The starting design is an antibody Fv set against a CatB-related O-acetyltransferase from Nitrospira sp. Its light chain lies along a helix near the end of the target sequence, while its heavy chain reaches over to a neighbouring loop and strand. All structures and binding changes described here are computed predictions, not laboratory observations.

Target sequence: MYIEEGLIAGDYVYIGPYSQLSPQVHIGHYSSLSAHVAVVGRDHYCDTPGTPIVFSGRPPSCVTRIGADVLVGHGAILLRGITIGNGAIVGAGAVVTKDVPPYAIVGGVPARVLRYRFNEQEHAIHEAMLAEPTRRGTHPGRPR

Starting design: VH: EVQLQQSGTVLARPGASVKMSCEASGYTYGHVSIHWVKQRPGQGLEWIGAIDLADLKTSYIQKFKGKAKLTAVTSTTSVYMELSSLTNEDSAVYYCTLRELLTANTYWGQGTLVTVSA VL: EIVLTQSPVTLSVTPGDSVSLSCRASRDIGLLLHWFQQTSHESPRLLIKYAKVRISGIPSRFSGSGSGTDFTLSINSVETEDFGMYFCQQSDNKVHTFGGGTKLEIK

The two are predicted to dock like this:
């Protein structure tokens, strides 16, 4: 597991083994990153003709935002600087290059919205839960 | 930061039409809708209709069907409301609002004053 | 169309009083009710979404409760900036009707 500076994590956050997080990753309450998750990219400018990428300088730092109650599947790759909305699910092996809407289930390369977790009444229930002080639940433990 | 900028005050004659604009910026979700609300002086809020910016489908309250027409230009994030056959009863402030589909967060424009007089 | 009935129409209080504003829906709308405040000639602002979820930045003296057909906005210890109009709105169908409003005024 390799976590660079500026991590901010809420209550009950899990980050799986072999995950690699670039600087300035913010993770909301209850969110889980599975094994081999990477937050990467935006290392160099690459748009100057006549200048090699390695000498093109670096873009300014940016925050990668992962909301509350997000699940990021095994081996998913997140482009640095995106926002993943509350309640979203990122499928295993997905490559996420754009912001993910709240409660969306996304997958693929590049990732796209496959469906949403809830209908509108169910969103209301879940949003109400997320607005309350954090509460302990029964953690299922590691898979065997 | 979500911002809604509405077009300026309109003075109109009875029987004319008016078209007002609402430009939305700063929202991070691709799935929002723009809603329009009427408020006459000293009166409450009256919902007119909405346009979903993902598919451009519209909905209207019965009172405003045929009276209000909502359109959008997807390339510019601009939404328009046209009111037709104006009467003195149409003199009001008209707000646009942005509603996030899945979280129900709602943001308000500054309002457009429409005054209808002979 | 879903009708929302707010009561009382007007509520006169002294700063420091605690109050409750009622909104009743003509049919079961679950939790799909929202509360807005309009204090002066400014645009309304969202206070409470989904019946009971307070918006970030709204003072904790505001709270919402209820589900189905009966909903309440509570203000504990009213402050001078709270006087104005309060509206409920439902979103359980494509036509998002408002209630008639409750005026909170200084006694």
């Amino acid at each position: 597991m390799y976590i660079e500076e500026g991590l901010i994590a809420g209550d009950y956050v899990y980050i799986g083994p072999y995950s690699q997080l670039s600087p300035q990753v913010h993770i909301g309450h209850y969110s889980s990153l599975s094994a081999h998750v990477a937050v990467v990219g935006r290392d160099h400018y690459c748009d100057t003709p006549g200048t090699p990428i390695v000498f093109s300088g670096r873009p300014p730092s940016c925050v990668t935002r992962i909301g509350a109650d997000v699940l990021v599947g095994h081996g998913a790759i997140l482009l640095r600087g995106i926002t993943i909305g509350n309640g979203a699910i990122v499928g295993a092996g997905a490559v996420v290059t754009k912001d993910v809407p709240p409660y969306a289930i996304v997958g693929g390369v590049p990732a796209r919205v496959l469906r949403y977790r809830f209908n509108e009444q169910e969103h209301a229930i879940h949003e109400a839960m997320l607005a309350e002080p954090t509460r302990r639940g029964t953690h299922p433990g590691r898979p065997r | 930061e979500v911002q809604l900028q509405q077009s300026g005050t309109v003075l109109a004659r009875p029987g004319a039409s008016v078209k007002m604009s609402c430009e939305a910026s700063g929202y991070t979700y691709g799935h929002v809708s723009i809603h329009w609300v009427k408020q006459r002086p000293g009166q409450g809020l009256e919902w007119i209709g909405a346009i979903d910016l993902a598919d451009l489908k519209t909905s209207y309250i019965q009172k405003f069907k045929g009276k209000a027409k909502l359109t959008a230009v997807t390339s510019t994030t601009s939404v328009y409301m046209e009111l037709s056959s104006l009467t003195n009863e149409d003199s009001a402030v008209y707000y646009c609002t942005l509603r996030e589909l899945l979280t129900a967060n709602t943001y308000w424009g500054q309002g457009t004053l429409v005054t209808v007089s002979a | 169309e879903i009708v929302l009935t707010q009561s009382p129409v007007t509520l006169s209080v002294t700063p420091g009083d605690s109050v409750s504003l009622s909104c009743r829906a003509s049919r079961d709308i679950g939790l799909l009710l929202h509360w807005f405040q309009q204090t002066s000639h400014e645009s309304p602002r969202l206070l409470i979404k989904y019946a009971k979820v307070r918006i970030s930045g709204i003072p904790s003296r505001f709270s919402g409760s209820g589900s189905g057909t009966d909903f309440t906005l509570s203000i504990n210890s009213v402050e001078t900036e709270d006087f104005g109009m309060y509206f409920c709105q439902q979103s359980d169908n494509k036509v998002h009707t408002f209630g008639g409003g409750t005026k909170l005024e200084i006694k």

Binder residues carry H: for the heavy chain or L: for the light chain and are numbered sequentially along each; residues without a prefix belong to the target.

On the helix, the backbones of L:Ile29 and L:Leu31 hydrogen-bond to Gln121, as does L:Asp92. L:Leu32 rests against Glu120 and Gln121, L:Leu31 covers Ala124 and Ile125, and L:Tyr50 lies over Ala124 and Glu127. Farther along, L:Lys49 forms a salt bridge with Glu127, and L:Lys52 and L:Val53 meet Ala128. In the heavy chain, H:Tyr29 sits on the loop residues Pro101 and Pro102, H:Thr103 touches Pro102, and H:Leu102 spans Tyr116 on the strand and His123 on the helix.

What is the verdict on H:H31Q: a help, a hindrance, or neither for binding?

Neither, really, by prediction, so the start remains the working design, the best so far on which each trial builds. H:His31, in CDR-H1, has no steady contact with the target, and the flexible, neutral glutamine only grazes Tyr116. A hydrogen bond also appears between L:Ser91 and Glu120, but these small additions bring no clear benefit.

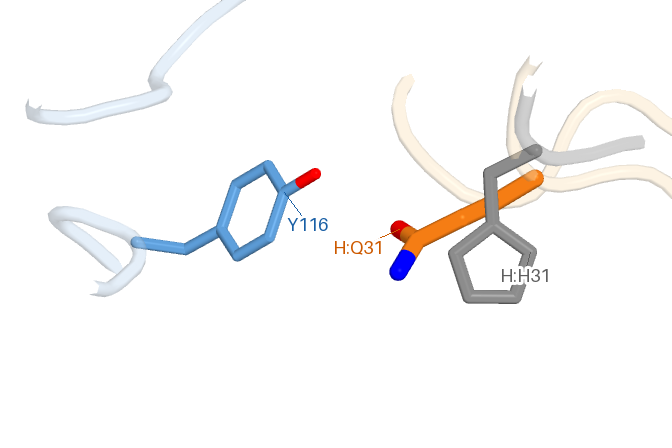
H:H31Q beside Tyr116, with the old side chain in gray, the new one in orange and the target in blue. Dashes in these pictures mark polar contacts in a single prediction; a bond that most other predictions lack is treated as absent in the text.

With H:A104G, does the binder become less sticky toward the target?

No, it is predicted to be about equally sticky, and the mutation is not kept. H:Ala104 in CDR-H3 makes no lasting contact. Glycine, which lacks the methyl group and allows more backbone movement, just brushes His123, while the adjacent H:Thr103 comes away from Pro102. The alanine side chain seems to contribute little.

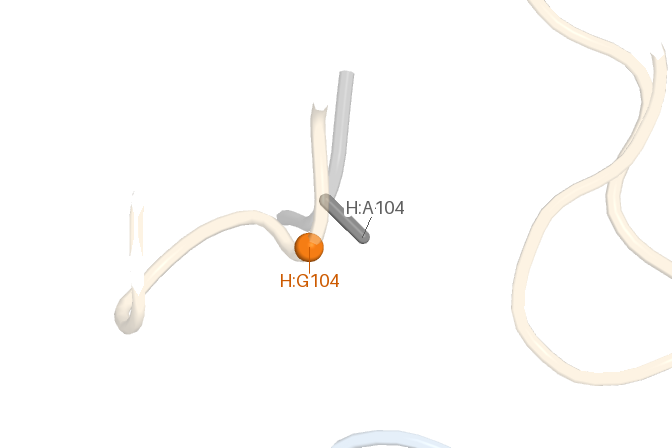
H:A104G, with no target residue near enough to be drawn.

How would L:L32F change the binder's engagement with the target?

It greatly weakens predicted engagement, so leucine stays. L:Leu32 in CDR-L1 fits against Glu120 and Gln121, whereas the phenylalanine variant cannot be placed on the target with confidence. Both side chains are hydrophobic, which suggests that greasiness is not enough here: a larger, flat ring may be a poor match for a space that suits leucine.

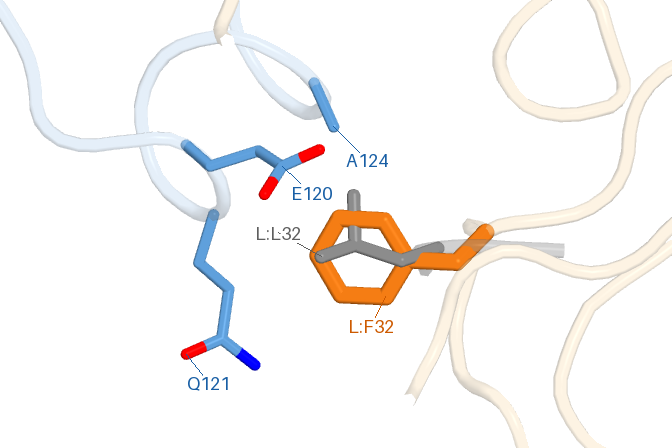
L:L32F with the target's Glu120, Gln121 and Ala124.

Up, down, or flat: how does L:I29V affect binding?

Roughly flat in the prediction, and the working design is unchanged. This CDR-L1 residue hydrogen-bonds to Gln121 through its backbone, and valine preserves the bond. A main-chain contact can plausibly tolerate a similar branched side chain that is one carbon smaller.

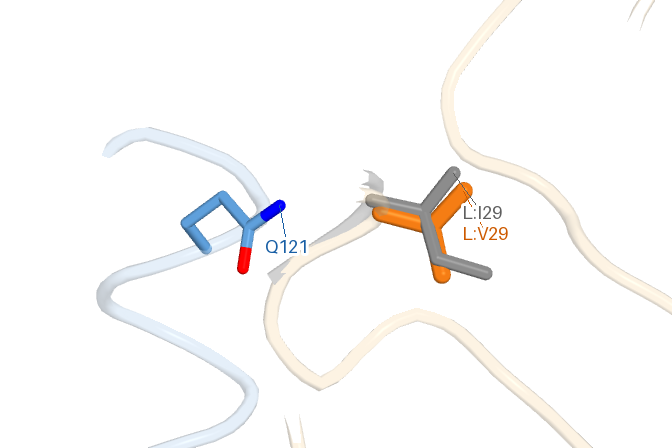
L:I29V next to the target's Gln121.

Is L:S91L a help, a hindrance, or neither?

A large hindrance to predicted binding, and it is set aside. L:Ser91 in CDR-L3 lies just within reach of Glu120; with leucine there, no reliable bound arrangement emerges. A small, neutral hydroxyl side chain probably suits the spot beside this carboxylate, while leucine adds bulk and offers no side-chain hydrogen bond.

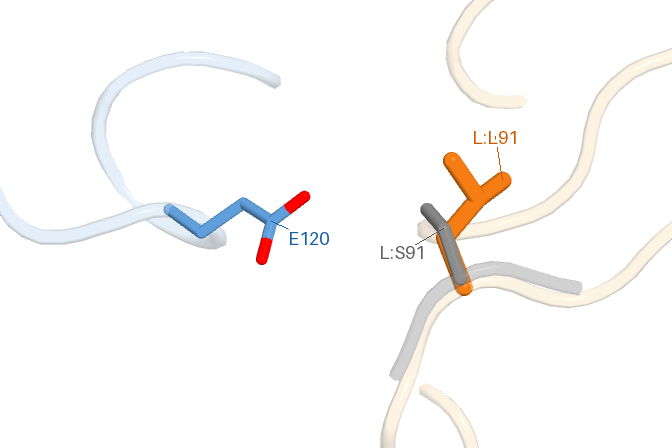
L:S91L laid onto the earlier design's pose, near Glu120.

Does L:L31Q+L:Y50R leave the binder less sticky?

Yes, far less sticky as modelled, and neither mutation is carried forward. L:Leu31 and the CDR-L2 residue L:Tyr50 both cover Ala124, with the leucine extending to Ile125 and the tyrosine to Glu127. The variant has no convincing placement. Arginine might look like a partner for Glu127, but the pair replaces a largely hydrophobic cover with polar and charged groups, which may suit the alanine surface poorly. The loss cannot be assigned to either mutation alone.

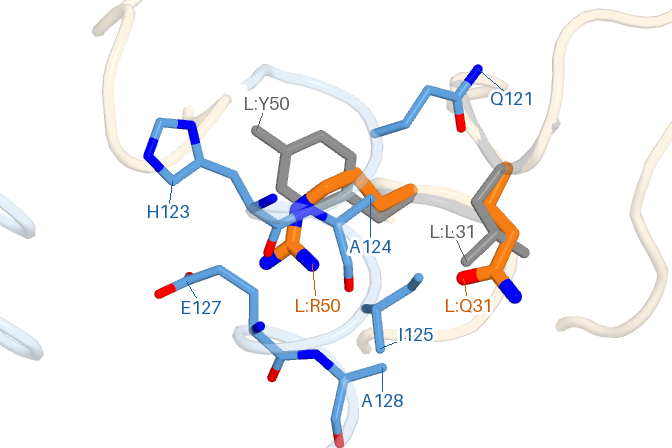
L:L31Q+L:Y50R laid onto the earlier design's pose, with Gln121, His123, Ala124, Ile125, Glu127 and Ala128.

What would L:V53K do to engagement with the target?

It is predicted to weaken engagement sharply, so valine is retained. L:Val53 in CDR-L2 makes a compact nonpolar contact with Ala128, and with lysine the binder's position becomes uncertain. A long, charged side chain is probably a poor partner for the alanine's methyl group, even with acidic Glu127 nearby.

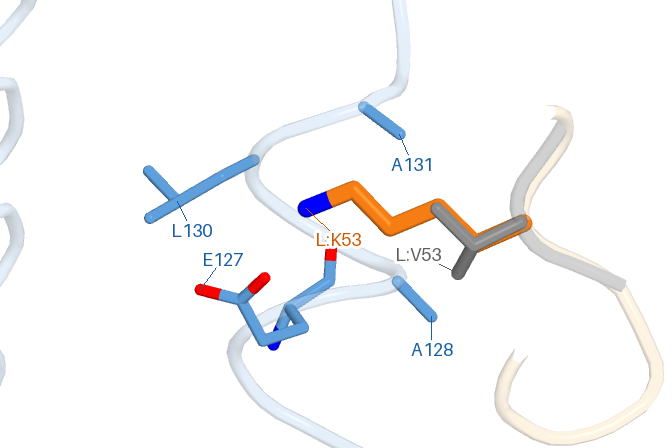
L:V53K superimposed on the earlier design's pose, with Glu127, Ala128, Leu130 and Ala131.

Does binding go up, go down, or stay flat with H:H31Q+H:L101K?

Up, by a large predicted margin, and this pair becomes part of the working design. H:Gln31 again skims Tyr116 where histidine had no steady contact, and H:Lys101 in CDR-H3 has no steady target partner, just like the leucine it replaces. The gains appear in their neighbours: H:Thr28 settles against Asp99, H:Tyr29 extends to Val100, and H:Thr103 meets Glu127. Meanwhile L:Leu31 loses touch with Ile125.

Since H:H31Q alone makes little difference, the lysine appears to matter, either by itself or together with the glutamine. It may favor a loop shape that seats the heavy chain better, though no direct contact explains the effect.

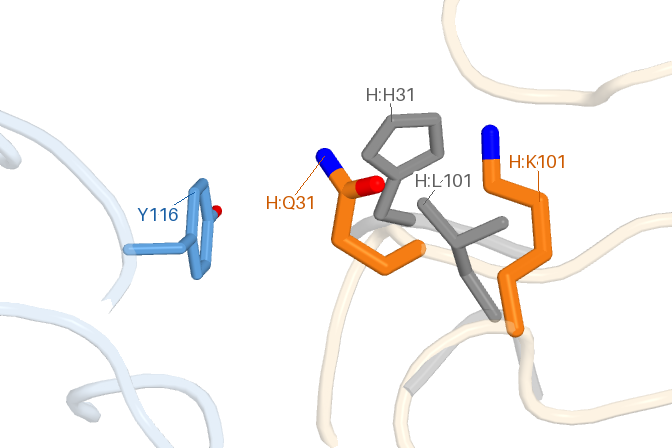
H:H31Q+H:L101K with the target's Tyr116.

Would you call L:N93D a help, a hindrance, or neither?

Neither, really: predicted binding is about the same, and asparagine stays. Neither residue holds a contact with the target at this CDR-L3 position. Exchanging an amide for a similarly sized carboxylate presumably matters little where there is no partner to feel it.

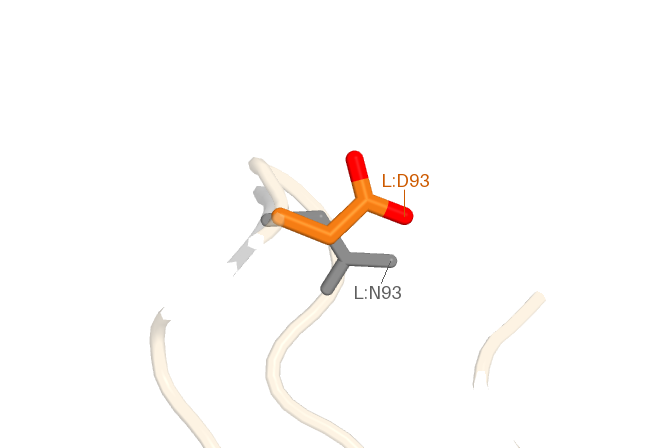
L:N93D, with no target residue within drawing distance.

With H:Y29L+L:L32A, is the binder less sticky?

Yes, it is expected to be much less sticky, and the working design stands. By now H:Tyr29 spreads across Asp99, Val100, Pro101 and Pro102, while L:Leu32 still rests on Glu120 and Gln121. With both made smaller, no dependable pose is found. Aromatic rings often stack well on prolines, and alanine cannot fill the space of a leucine, so either mutation could be costly; this trial does not separate them.

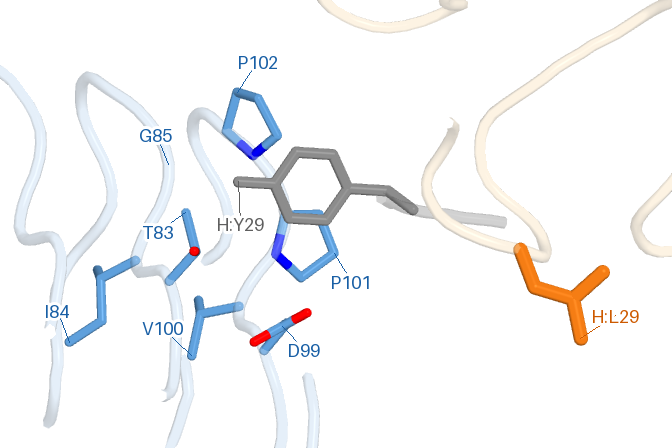
H:Y29L laid onto the earlier design's pose, with the target's Thr83 to Gly85 and Asp99 to Pro102.

How does L:S91D alter the binder's engagement?

It weakens computed engagement a great deal and is dropped. In the working design, L:Ser91 hydrogen-bonds to Glu120. Aspartate makes only a glancing contact and brings a negative charge near another, so repulsion likely compounds the lost bond. Elsewhere, H:Thr103 leaves Glu127 and L:Tyr50 loses a contact with His123, although L:Leu31 regains Ile125. Together with the leucine trial, this points to a need for a small, uncharged hydrogen-bond donor.

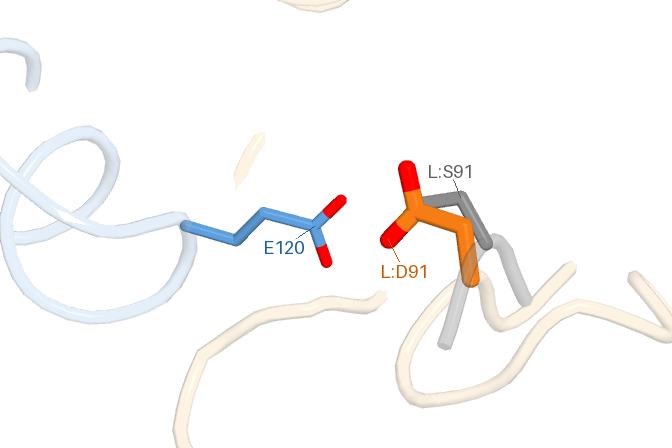
L:S91D beside the target's Glu120.

Up, down, or flat: where does L:L32N take binding?

Far down, according to the prediction, so leucine is kept again. Its fit against Glu120 and Gln121 gives way to a complex with no well-defined arrangement. Asparagine is branched much like leucine, but it is smaller and polar. Glutamate and glutamine have hydrocarbon stretches beneath their polar tips, and leucine may be better suited to lying against those.

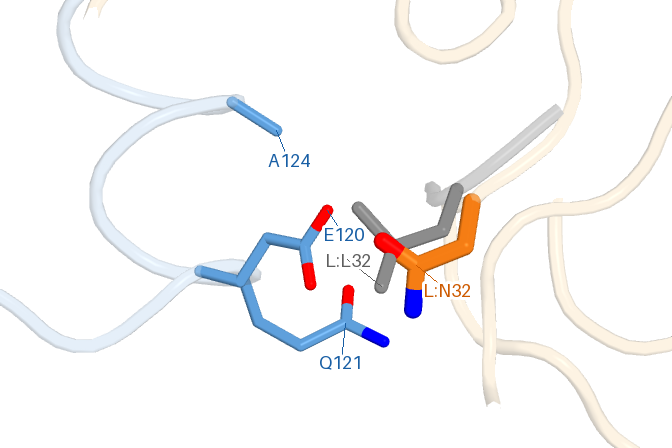
L:L32N overlaid on the earlier design's pose, with Glu120, Gln121 and Ala124.

Does H:A54E help binding, hinder it, or do neither?

It helps, by prediction, and joins the working design. Neither alanine nor glutamate at this CDR-H2 position is in steady contact with the target, but H:Gln31 now rests against Pro101. The glutamate may influence how the neighbouring CDR-H1 loop sits, though the contacts do not reveal how.

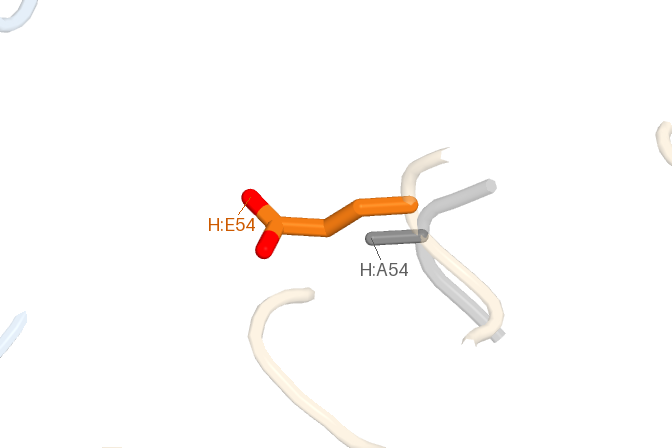
H:A54E, with no target residue close enough to appear.

Is the L:L32R variant less sticky toward the target?

Yes, far less sticky in the prediction, and it is not adopted. Leucine's contacts with Glu120 and Gln121 are replaced by no trustworthy pose at all. Arginine could in principle pair with Glu120, but it is long and charged. With phenylalanine and asparagine also faring poorly, the site appears to call for both leucine's size and its nonpolar character.

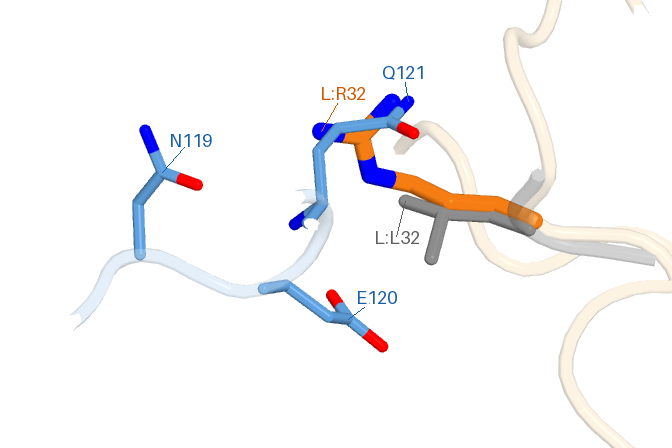
L:L32R laid onto the earlier design's pose, with Asn119, Glu120 and Gln121.

How would L:D92R change engagement with the target?

It weakens predicted engagement, and aspartate stays. L:Asp92 in CDR-L3, hydrogen-bonded to Gln121 at the start, only brushes it in the working design, and arginine has no steady contact. So light a touch hardly explains the decline; the charge reversal or added length may disturb the surrounding loops.

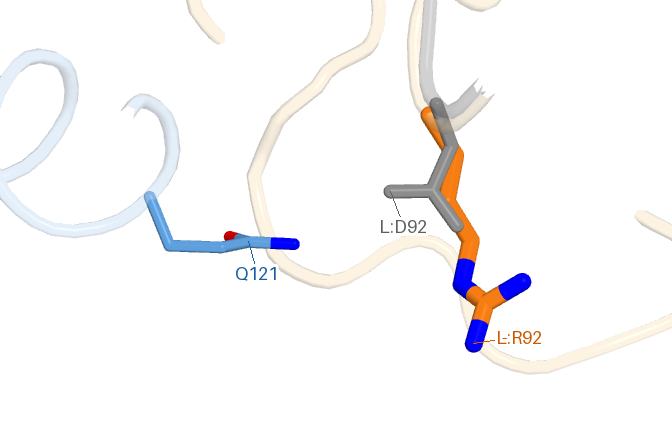
L:D92R near the target's Gln121.

Which design comes out best overall?

The one carrying H:H31Q+H:A54E+H:L101K. It is predicted to bind far better than the start, with moderate confidence in the modelled interface.

Final design: VH: EVQLQQSGTVLARPGASVKMSCEASGYTYGQVSIHWVKQRPGQGLEWIGAIDLEDLKTSYIQKFKGKAKLTAVTSTTSVYMELSSLTNEDSAVYYCTLREKLTANTYWGQGTLVTVSA VL: EIVLTQSPVTLSVTPGDSVSLSCRASRDIGLLLHWFQQTSHESPRLLIKYAKVRISGIPSRFSGSGSGTDFTLSINSVETEDFGMYFCQQSDNKVHTFGGGTKLEIK

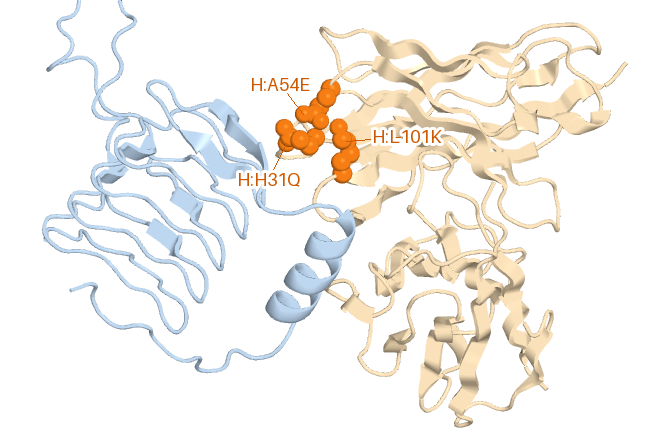
The whole final complex, with the target pale blue, the binder pale orange and the side chains that differ from the start as orange spheres.

What, then, does this target want from a binder?

The predictions favor a binder that holds the helix from Glu120 to Ala128 together with the loop from Asp99 to Pro102. On the helix, they favor close nonpolar fits: L:Leu32 against Glu120 and Gln121, L:Leu31 and the aromatic L:Tyr50 over Ala124, and compact L:Val53 on Ala128. Polar contacts frame this surface, with backbone hydrogen bonds from L:Ile29 and L:Leu31 to Gln121, and salt bridges from H:Arg99 to Glu120 and from L:Lys49 to Glu127.

On the loop, the final model has H:Tyr29 lying broadly across the surface and hydrogen-bonding to the backbone of nearby Gly85, flanked by H:Thr28 and H:Gln31. Hydrophobic H:Leu102 covers Tyr116 and His123, and H:Thr103 links Pro102 to Glu127.

The predictions argue against an aromatic, polar or charged replacement for L:Leu32, bulk or negative charge in place of L:Ser91, and positive charge in place of L:Val53 or L:Asp92. The target's glutamates are not reason enough to add basic residues nearby. What they favor is leaving the light chain's contacts intact and varying heavy-chain positions at the edge of the interface, where the gains come with closer contact between CDR-H1 and the target's loop.